# Tuning a minibinder against a Providencia HEAT repeat protein

The target is a HEAT repeat domain-containing protein from Providencia, possibly a single domain of it: MDKVIVGMLTKLTFRVNDEIKIAAISALGDFKATIEYNDAIIRIIDLCQDPNKEVAVSAINTLSKLSIYFLHSSLPKH

The starting design is a minibinder of 74 residues: NELEKIVEEKVDKFEKMLDKKVSKAEDAVVELVTEEGGSKEEIEEKIRRMRRFKEFLIAMYRSRLEEKLEELLQ

Backbone model:
């Protein structure tokens, strides 16, 4: 279920309509499972450079929100 | 061993790709947060979180790659 939801939202970020992009970006940011899907995160990172500044700001804010979800993670090793 | 070498090569390529994308995103943070009247402290915090996010993504990629390879060896 989570994979289908995140996948659909990620696909919506490729639409030409910037309002749809922003809505999809925001929804990805509200969905904790998003952090488990590298392609979704990489897409949001790419959207930080969107020519539409409203899309770019939305992407930046969404990355900041998502970063909170893994601040308690001990997954990285070194 | 050969599996560790394969993992390191793939992770290195992933990291290099991600470094380029994150660097461009950091530039966007500086520009766009400044335009909205954001403080230097806000910019630095967002960049710090992006860098931690990068490290998390690299660790997750490695973990999933290692898991996939272990499944192939069963």
């Amino acid at each position: 279920m989570d994979k289908v939801i995140v996948g659909m939202l990620t696909k919506l970020t490729f639409r030409v309509n910037d309002e749809i992009k922003i809505a999809a970006i925001s929804a990805l940011g509200d969905f904790k499972a998003t952090i488990e899907y590298n392609d979704a995160i990489i897409r949001i990172i790419d959207l930080c450079q969107d020519p539409n500044k409203e899309v770019a700001v939305s992407a930046i804010n969404t990355l900041s929100k998502l970063s909170i979800y893994f601040l308690h993670s001990s997954l990285p090793k070194h | 061993n050969e599996l560790e070498k394969i993992v390191e090569e793939k992770v290195d390529k992933f990291e290099k790709m991600l470094d380029k994308k994150v660097s461009k995103a950091e530039d966007a943070v500086v520009e766009l947060v400044t335009e909205e009247g954001g403080s230097k402290e806000e910019i630095e915090e967002k960049i710090r979180r992006m860098r931690r996010f990068k490290e998390f993504l690299i660790a997750m990629y490695r973990s999933r790659l290692e898991e996939k390879l272990e499944e192939l060896l069963q």

The site is mostly helical. It includes the target's nonpolar Ile41, Ile42, Cys48, Ile60, Leu63 and Phe70, along with polar and charged residues such as Glu36, Asp46, Lys53 and Ser67. The binder lays two helices across this surface.

All structures here are models, and every gain, loss or tie in binding is computed rather than measured. Each candidate is compared with the parent sequence, the best design up to that point.

## 1. Val22→Ala

With Val22→Ala in the binder's first helix, the candidate ranks lower, so valine stays. Val22 only grazes the target's Ile45, and alanine shortens it by two methyl groups. The candidate yields no reliable bound model, so the cause is uncertain, and the faint original contact does little to explain it.

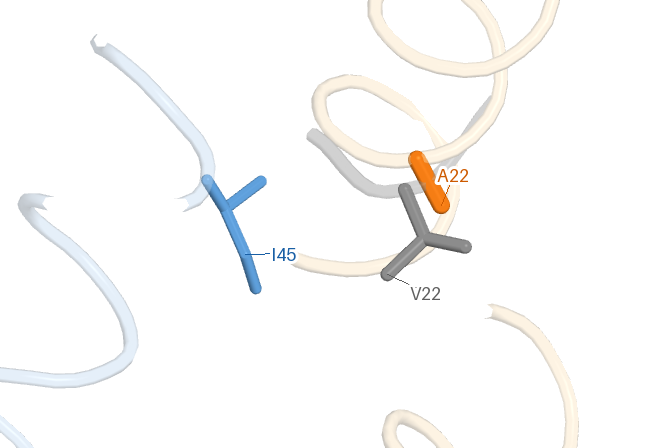
Val22→Ala beside the target's Ile45, with the old side chain in gray, the new one in orange and target residues in blue. Dashes in these pictures mark polar contacts in a single prediction; some don't hold up in repeat predictions, and the text doesn't count them.

## 2. Phe53→Ile

Phe53→Ile, in the second helix, is predicted to bind much more tightly and becomes the parent sequence. Phenylalanine lies against the target's Ile41, Leu63, Leu66, Ser67 and Phe70. Isoleucine keeps only Leu63, Ser67 and Phe70, while the binder's Arg49 comes to rest against the target's Ser64.

Touching more residues is not always an advantage. A smaller, branched side chain may suit this largely nonpolar patch by letting the helix settle more comfortably.

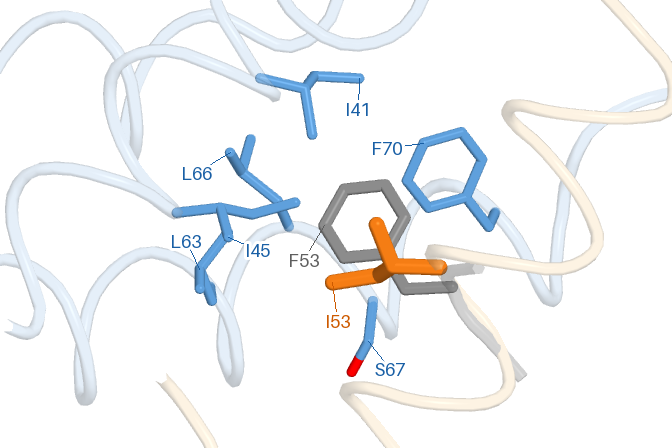
Phe53→Ile among the target's Ile41, Leu63, Leu66, Ser67 and Phe70.

## 3. Phe56→Leu

One turn along that helix, Phe56→Leu ranks far lower and is discarded. Both side chains reach the target's Phe70 and Leu75, but the binder's Met60 loses touch with the target's Asn38. Leucine preserves the nonpolar character, so the broad aromatic face may be what matters, although the contacts alone hardly account for so large a drop.

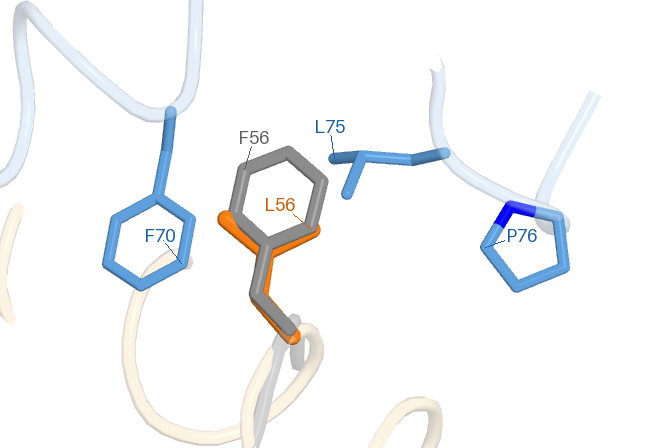
Phe56→Leu next to the target's Phe70, Leu75 and Pro76.

## 4. Ile53→Tyr

The candidate carrying Ile53→Tyr ranks far below the parent sequence, which keeps isoleucine. Ile53 nestles against the target's Leu63, Ser67 and Phe70, whereas no dependable placement emerges for the tyrosine variant. Both aromatic residues tried here fare much worse than isoleucine, suggesting limited room. Tyrosine's hydroxyl could also be costly to bury.

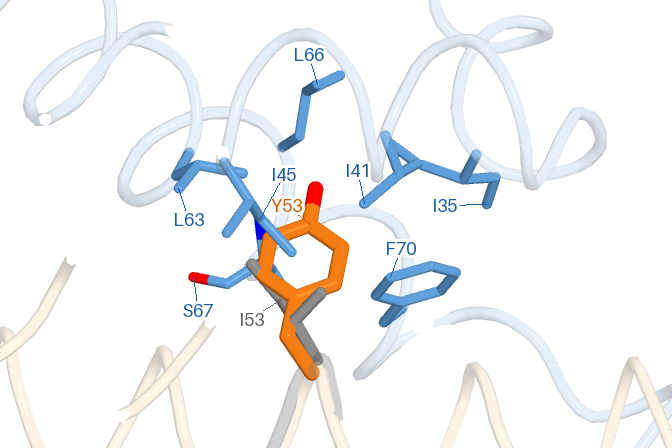
Ile53→Tyr with the target's Ile41, Leu63, Leu66, Ser67 and Phe70.

## 5. Met60→Arg

Predicted binding tightens with Met60→Arg in the second helix, and the mutation is carried forward. Methionine simply leans on the target's Glu36 and Asn38. Arginine still lies along Glu36, but also forms a salt bridge with it and hydrogen bonds to the target's Asn38 and Ile35 backbone. Elsewhere, the binder's Val22 closes on the target's Ile45, and its Met50 meets the target's Leu63.

The likely advantage is a better chemical match, since arginine's positive tip can donate several hydrogen bonds to this acidic, polar edge.

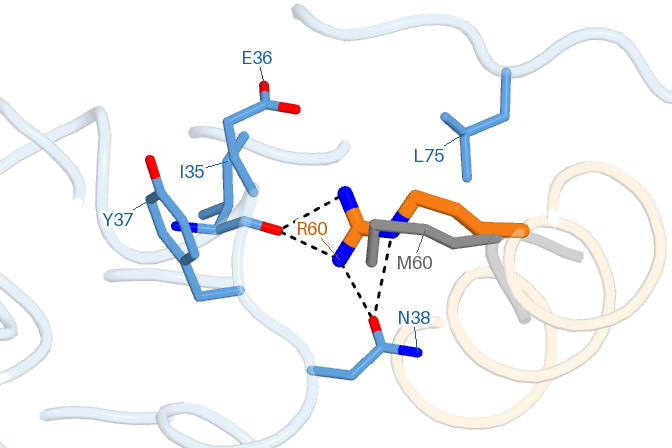
Met60→Arg near the target's Ile35, Glu36 and Asn38.

## 6. Lys24→His

Lys24→His, in the first helix, leaves the ranking about level, and the parent sequence keeps lysine. Either side chain rests against the target's Gln49. Lysine makes no salt bridge to the target here, which may be why a mostly neutral ring serves equally well.

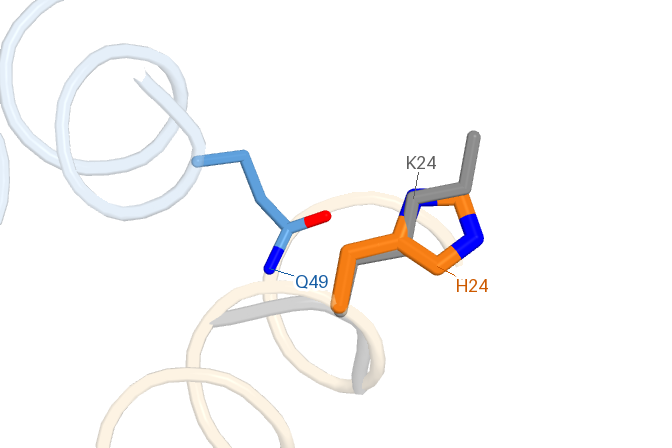
Lys24→His alongside the target's Gln49.

## 7. Tyr61→Lys

Little changes in predicted binding with Tyr61→Lys, which is not adopted. Tyrosine and lysine each just brush the target's Asn38 from the second helix. Tolerance of such different chemistry suggests that this position lies on the fringe of the interface.

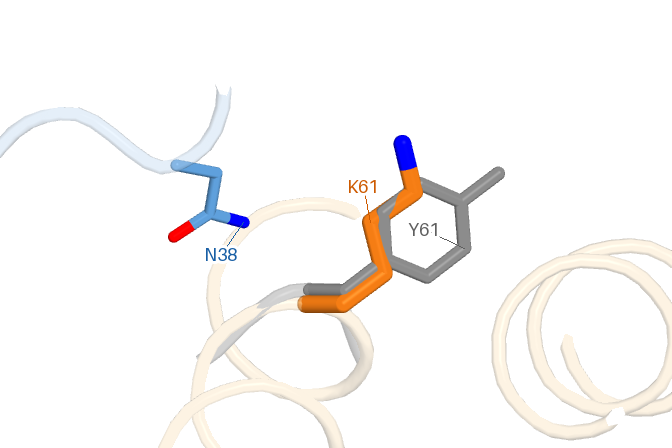
Tyr61→Lys near the target's Asn38.

## 8. Ala28→Gly

The Ala28→Gly candidate is predicted to bind more weakly, so alanine remains in the first helix. Its methyl group sits against the target's Cys48, while glycine only skims Cys48, Gln49 and Ile60. Losing the methyl probably loosens a close fit, and glycine's flexibility also tends to destabilize helices.

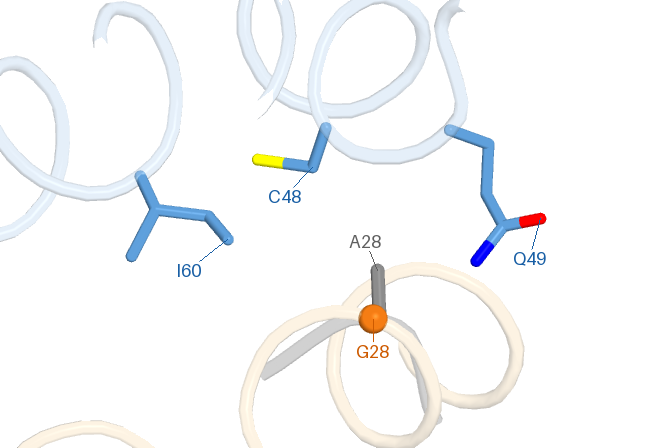
Ala28→Gly facing the target's Cys48, Gln49 and Ile60.

## 9. Glu41→Ala

Glu41→Ala ranks about even with the parent sequence and is set aside. Neither residue makes lasting contact with the target from this spot in the second helix, so removing the charge has no evident interaction to disturb.

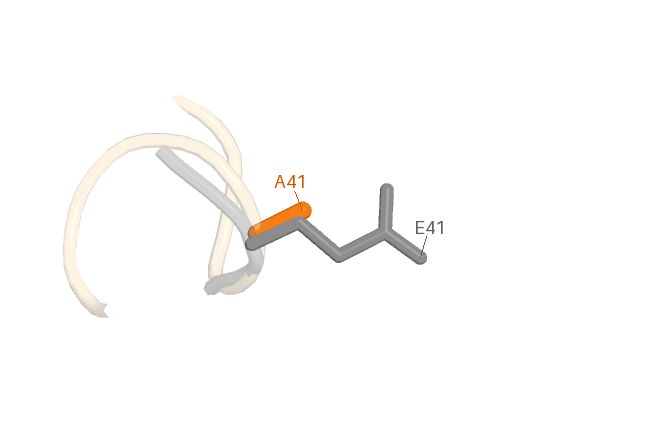
Glu41→Ala on the binder, with no target residue close enough to draw.

## 10. Glu70→Asp

Toward the far end of the second helix, Glu70→Asp makes no appreciable difference to the ranking, and glutamate is retained. The mutation keeps the negative charge on a side chain one carbon shorter. Neither version consistently reaches the target.

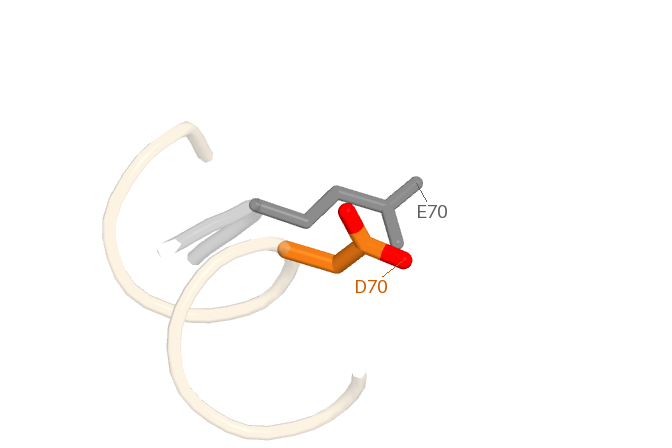
Glu70→Asp on the binder, with no target residue near enough to show.

## 11. Leu57→Glu

Leu57→Glu is predicted to bind far more weakly and is dropped. From the second helix, leucine presses against the target's Ile41. Glutamate keeps that contact and adds a hydrogen bond to the target's Asn38, but the binder's Arg60 loses its own bond to Asn38.

One hydrogen bond thus replaces another, while a charge lands beside a nonpolar side chain. The cost of stripping water from that charge is a plausible reason for the drop.

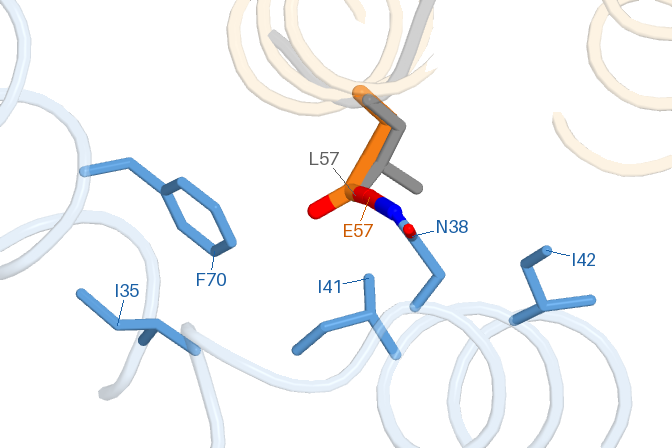
Leu57→Glu beside the target's Asn38, Ile41 and Phe70.

## 12. Asp19→Asn, Lys46→His and Arg49→Asp

Together, Asp19→Asn, Lys46→His and Arg49→Asp rank higher, and all three enter the parent sequence. Position 19, in the first helix, has no persistent target contact before or after. In the second helix, His46 does what lysine did, lying against the target's Ile60 and hydrogen bonding to Ser64.

Arg49 rests on the target's Ser67 and hydrogen bonds to it and to the Ser64 backbone. Asp49 sits against both serines and bonds to each, a role that suits a short carboxylate facing hydroxyl groups. Because the mutations arrive together, the gain cannot be assigned to any one of them.

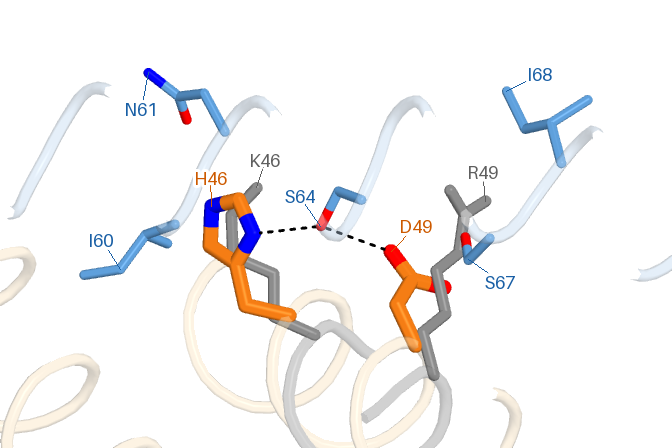
Arg49→Asp and Lys46→His opposite the target's Ile60, Ser64 and Ser67.

## 13. Leu18→Gly

Leu18→Gly lowers the ranking and is not kept. Leucine lightly touches the target's Ile42 and Ile45 from the first helix, and glycine makes no steady contact. The binder's Met50 picks up the target's Ile60, evidently without making up the difference. The loss may reflect reduced nonpolar cover, a less stable helix, or both.

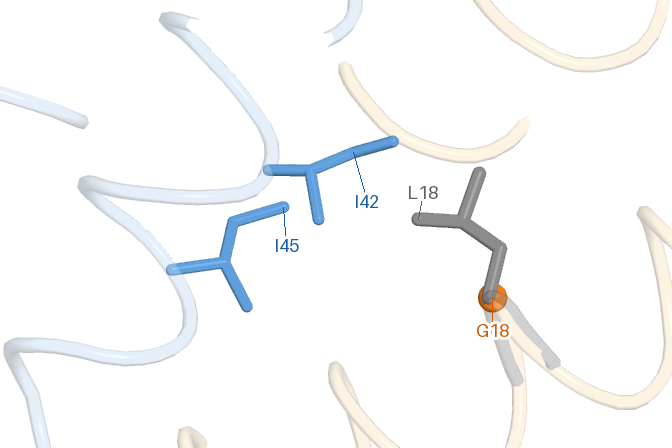
Leu18→Gly by the target's Ile42 and Ile45.

## 14. Phe14→Lys

Weaker binding is predicted for Phe14→Lys in the first helix, so phenylalanine stays. Its ring covers the target's Ile42, which lysine scarcely reaches. The second helix's contacts shift too. The binder's Phe56 loses the target's Ser73, Leu57 trades the target's Phe70 for Asn38, and Arg64 loses a salt bridge to the target's Glu36, while Met50 gains the target's Ile60. These scattered changes suggest that the ring helps position this end of the binder.

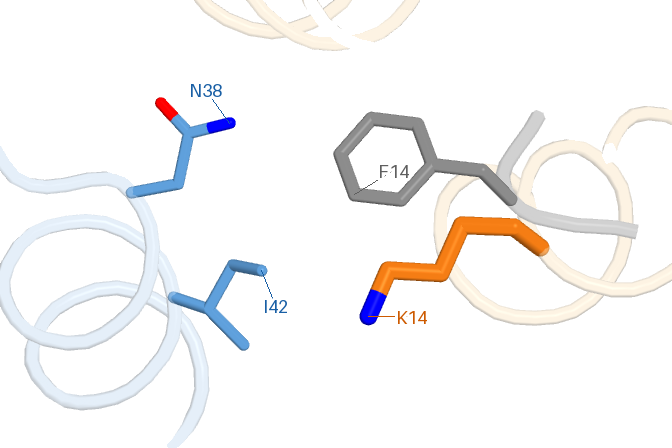
Phe14→Lys near the target's Ile42 and Asn38.

## 15. Glu35→Asp

Glu35→Asp, in the first helix, comes out roughly tied with the parent sequence, which stays unchanged. Both acids form a salt bridge with the target's Lys53. That long, flexible lysine can presumably accommodate a partner of either length.

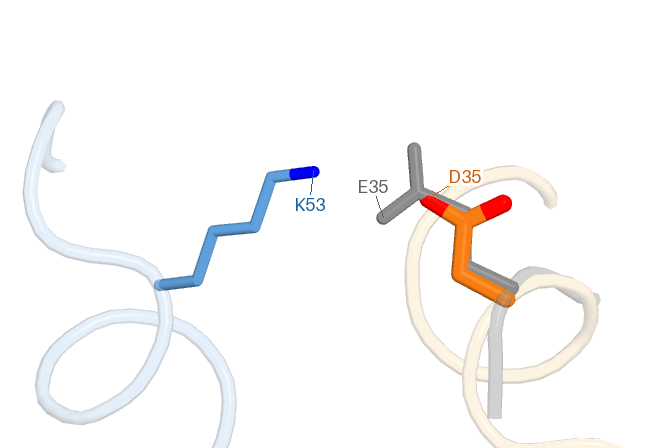
Glu35→Asp opposite the target's Lys53.

## 16. Asp49→Val

With Asp49→Val the candidate ranks lower, and aspartate is retained. Its hydrogen bonds to the target's Ser64 and Ser67 give way to glancing contacts with Leu63 and both serines. The binder's Ala28, Leu32 and Arg52 also lose contact with the target's Cys48, Val57 and Leu71, respectively.

Valine's side chain cannot hydrogen bond, so the result points to a need for polar chemistry here. It does not establish that aspartate is better than the original arginine.

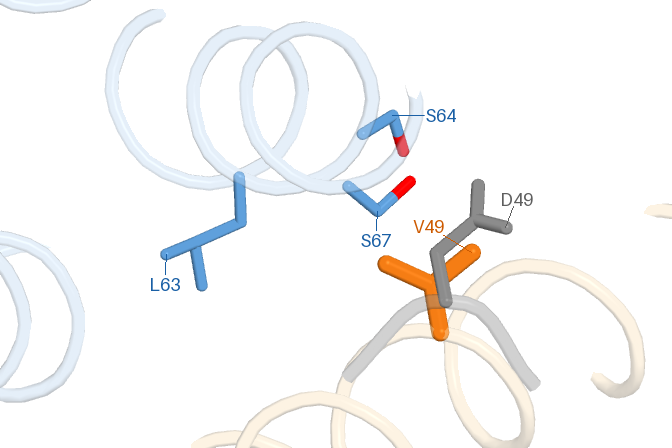
Asp49→Val against the target's Leu63, Ser64 and Ser67.

## The resulting design

The best design overall is candidate 12: NELEKIVEEKVDKFEKMLNKKVSKAEDAVVELVTEEGGSKEEIEEHIRDMRRIKEFLIARYRSRLEEKLEELLQ

It carries Asp19→Asn, Lys46→His, Arg49→Asp, Phe53→Ile and Met60→Arg. It ranks far above the starting design, and its interface is predicted with confidence.

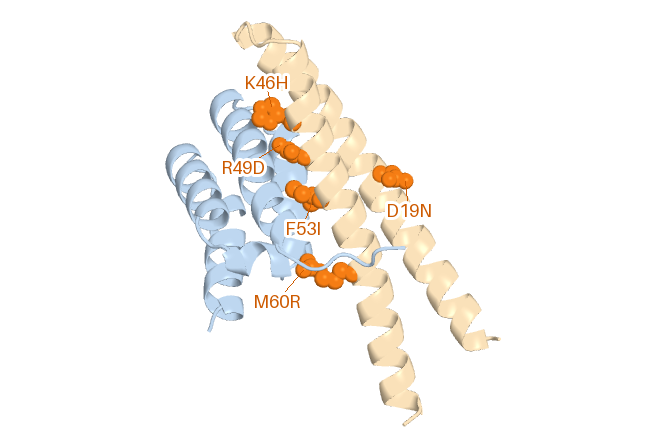
The whole final complex, with the target in pale blue, the binder in pale orange and the side chains that differ from the start as orange spheres.

## What this target wants from a binder

The predictions favor a well-fitted nonpolar center around the target's Phe70. On the binder's second helix, that means compact isoleucine at 53, phenylalanine at 56 and leucine at 57. Aromatic bulk at 53, leucine at 56 and a negative charge at 57 all carry large predicted penalties.

Along the binder's first helix, they favor Phe14, Leu18 and Val22 over the target's Ile42 and Ile45, and Ala28 against its Cys48. Glycine at 18 or 28, lysine at 14 and, less certainly, alanine at 22 are best avoided. The binder's Lys21, Ala25, Val29 and Leu32 also line the modelled interface, though their alternatives are untested.

At the polar edges, the models favor arginine at binder position 60, joining Arg64 at the target's Glu36. They prefer a hydrogen-bonding residue to valine at 49, where Asp49 and nearby His46 engage the target's serines. Either acid at binder position 35 pairs with the target's Lys53, while the mutations tried at binder positions 24, 41, 61 and 70 make little predicted difference.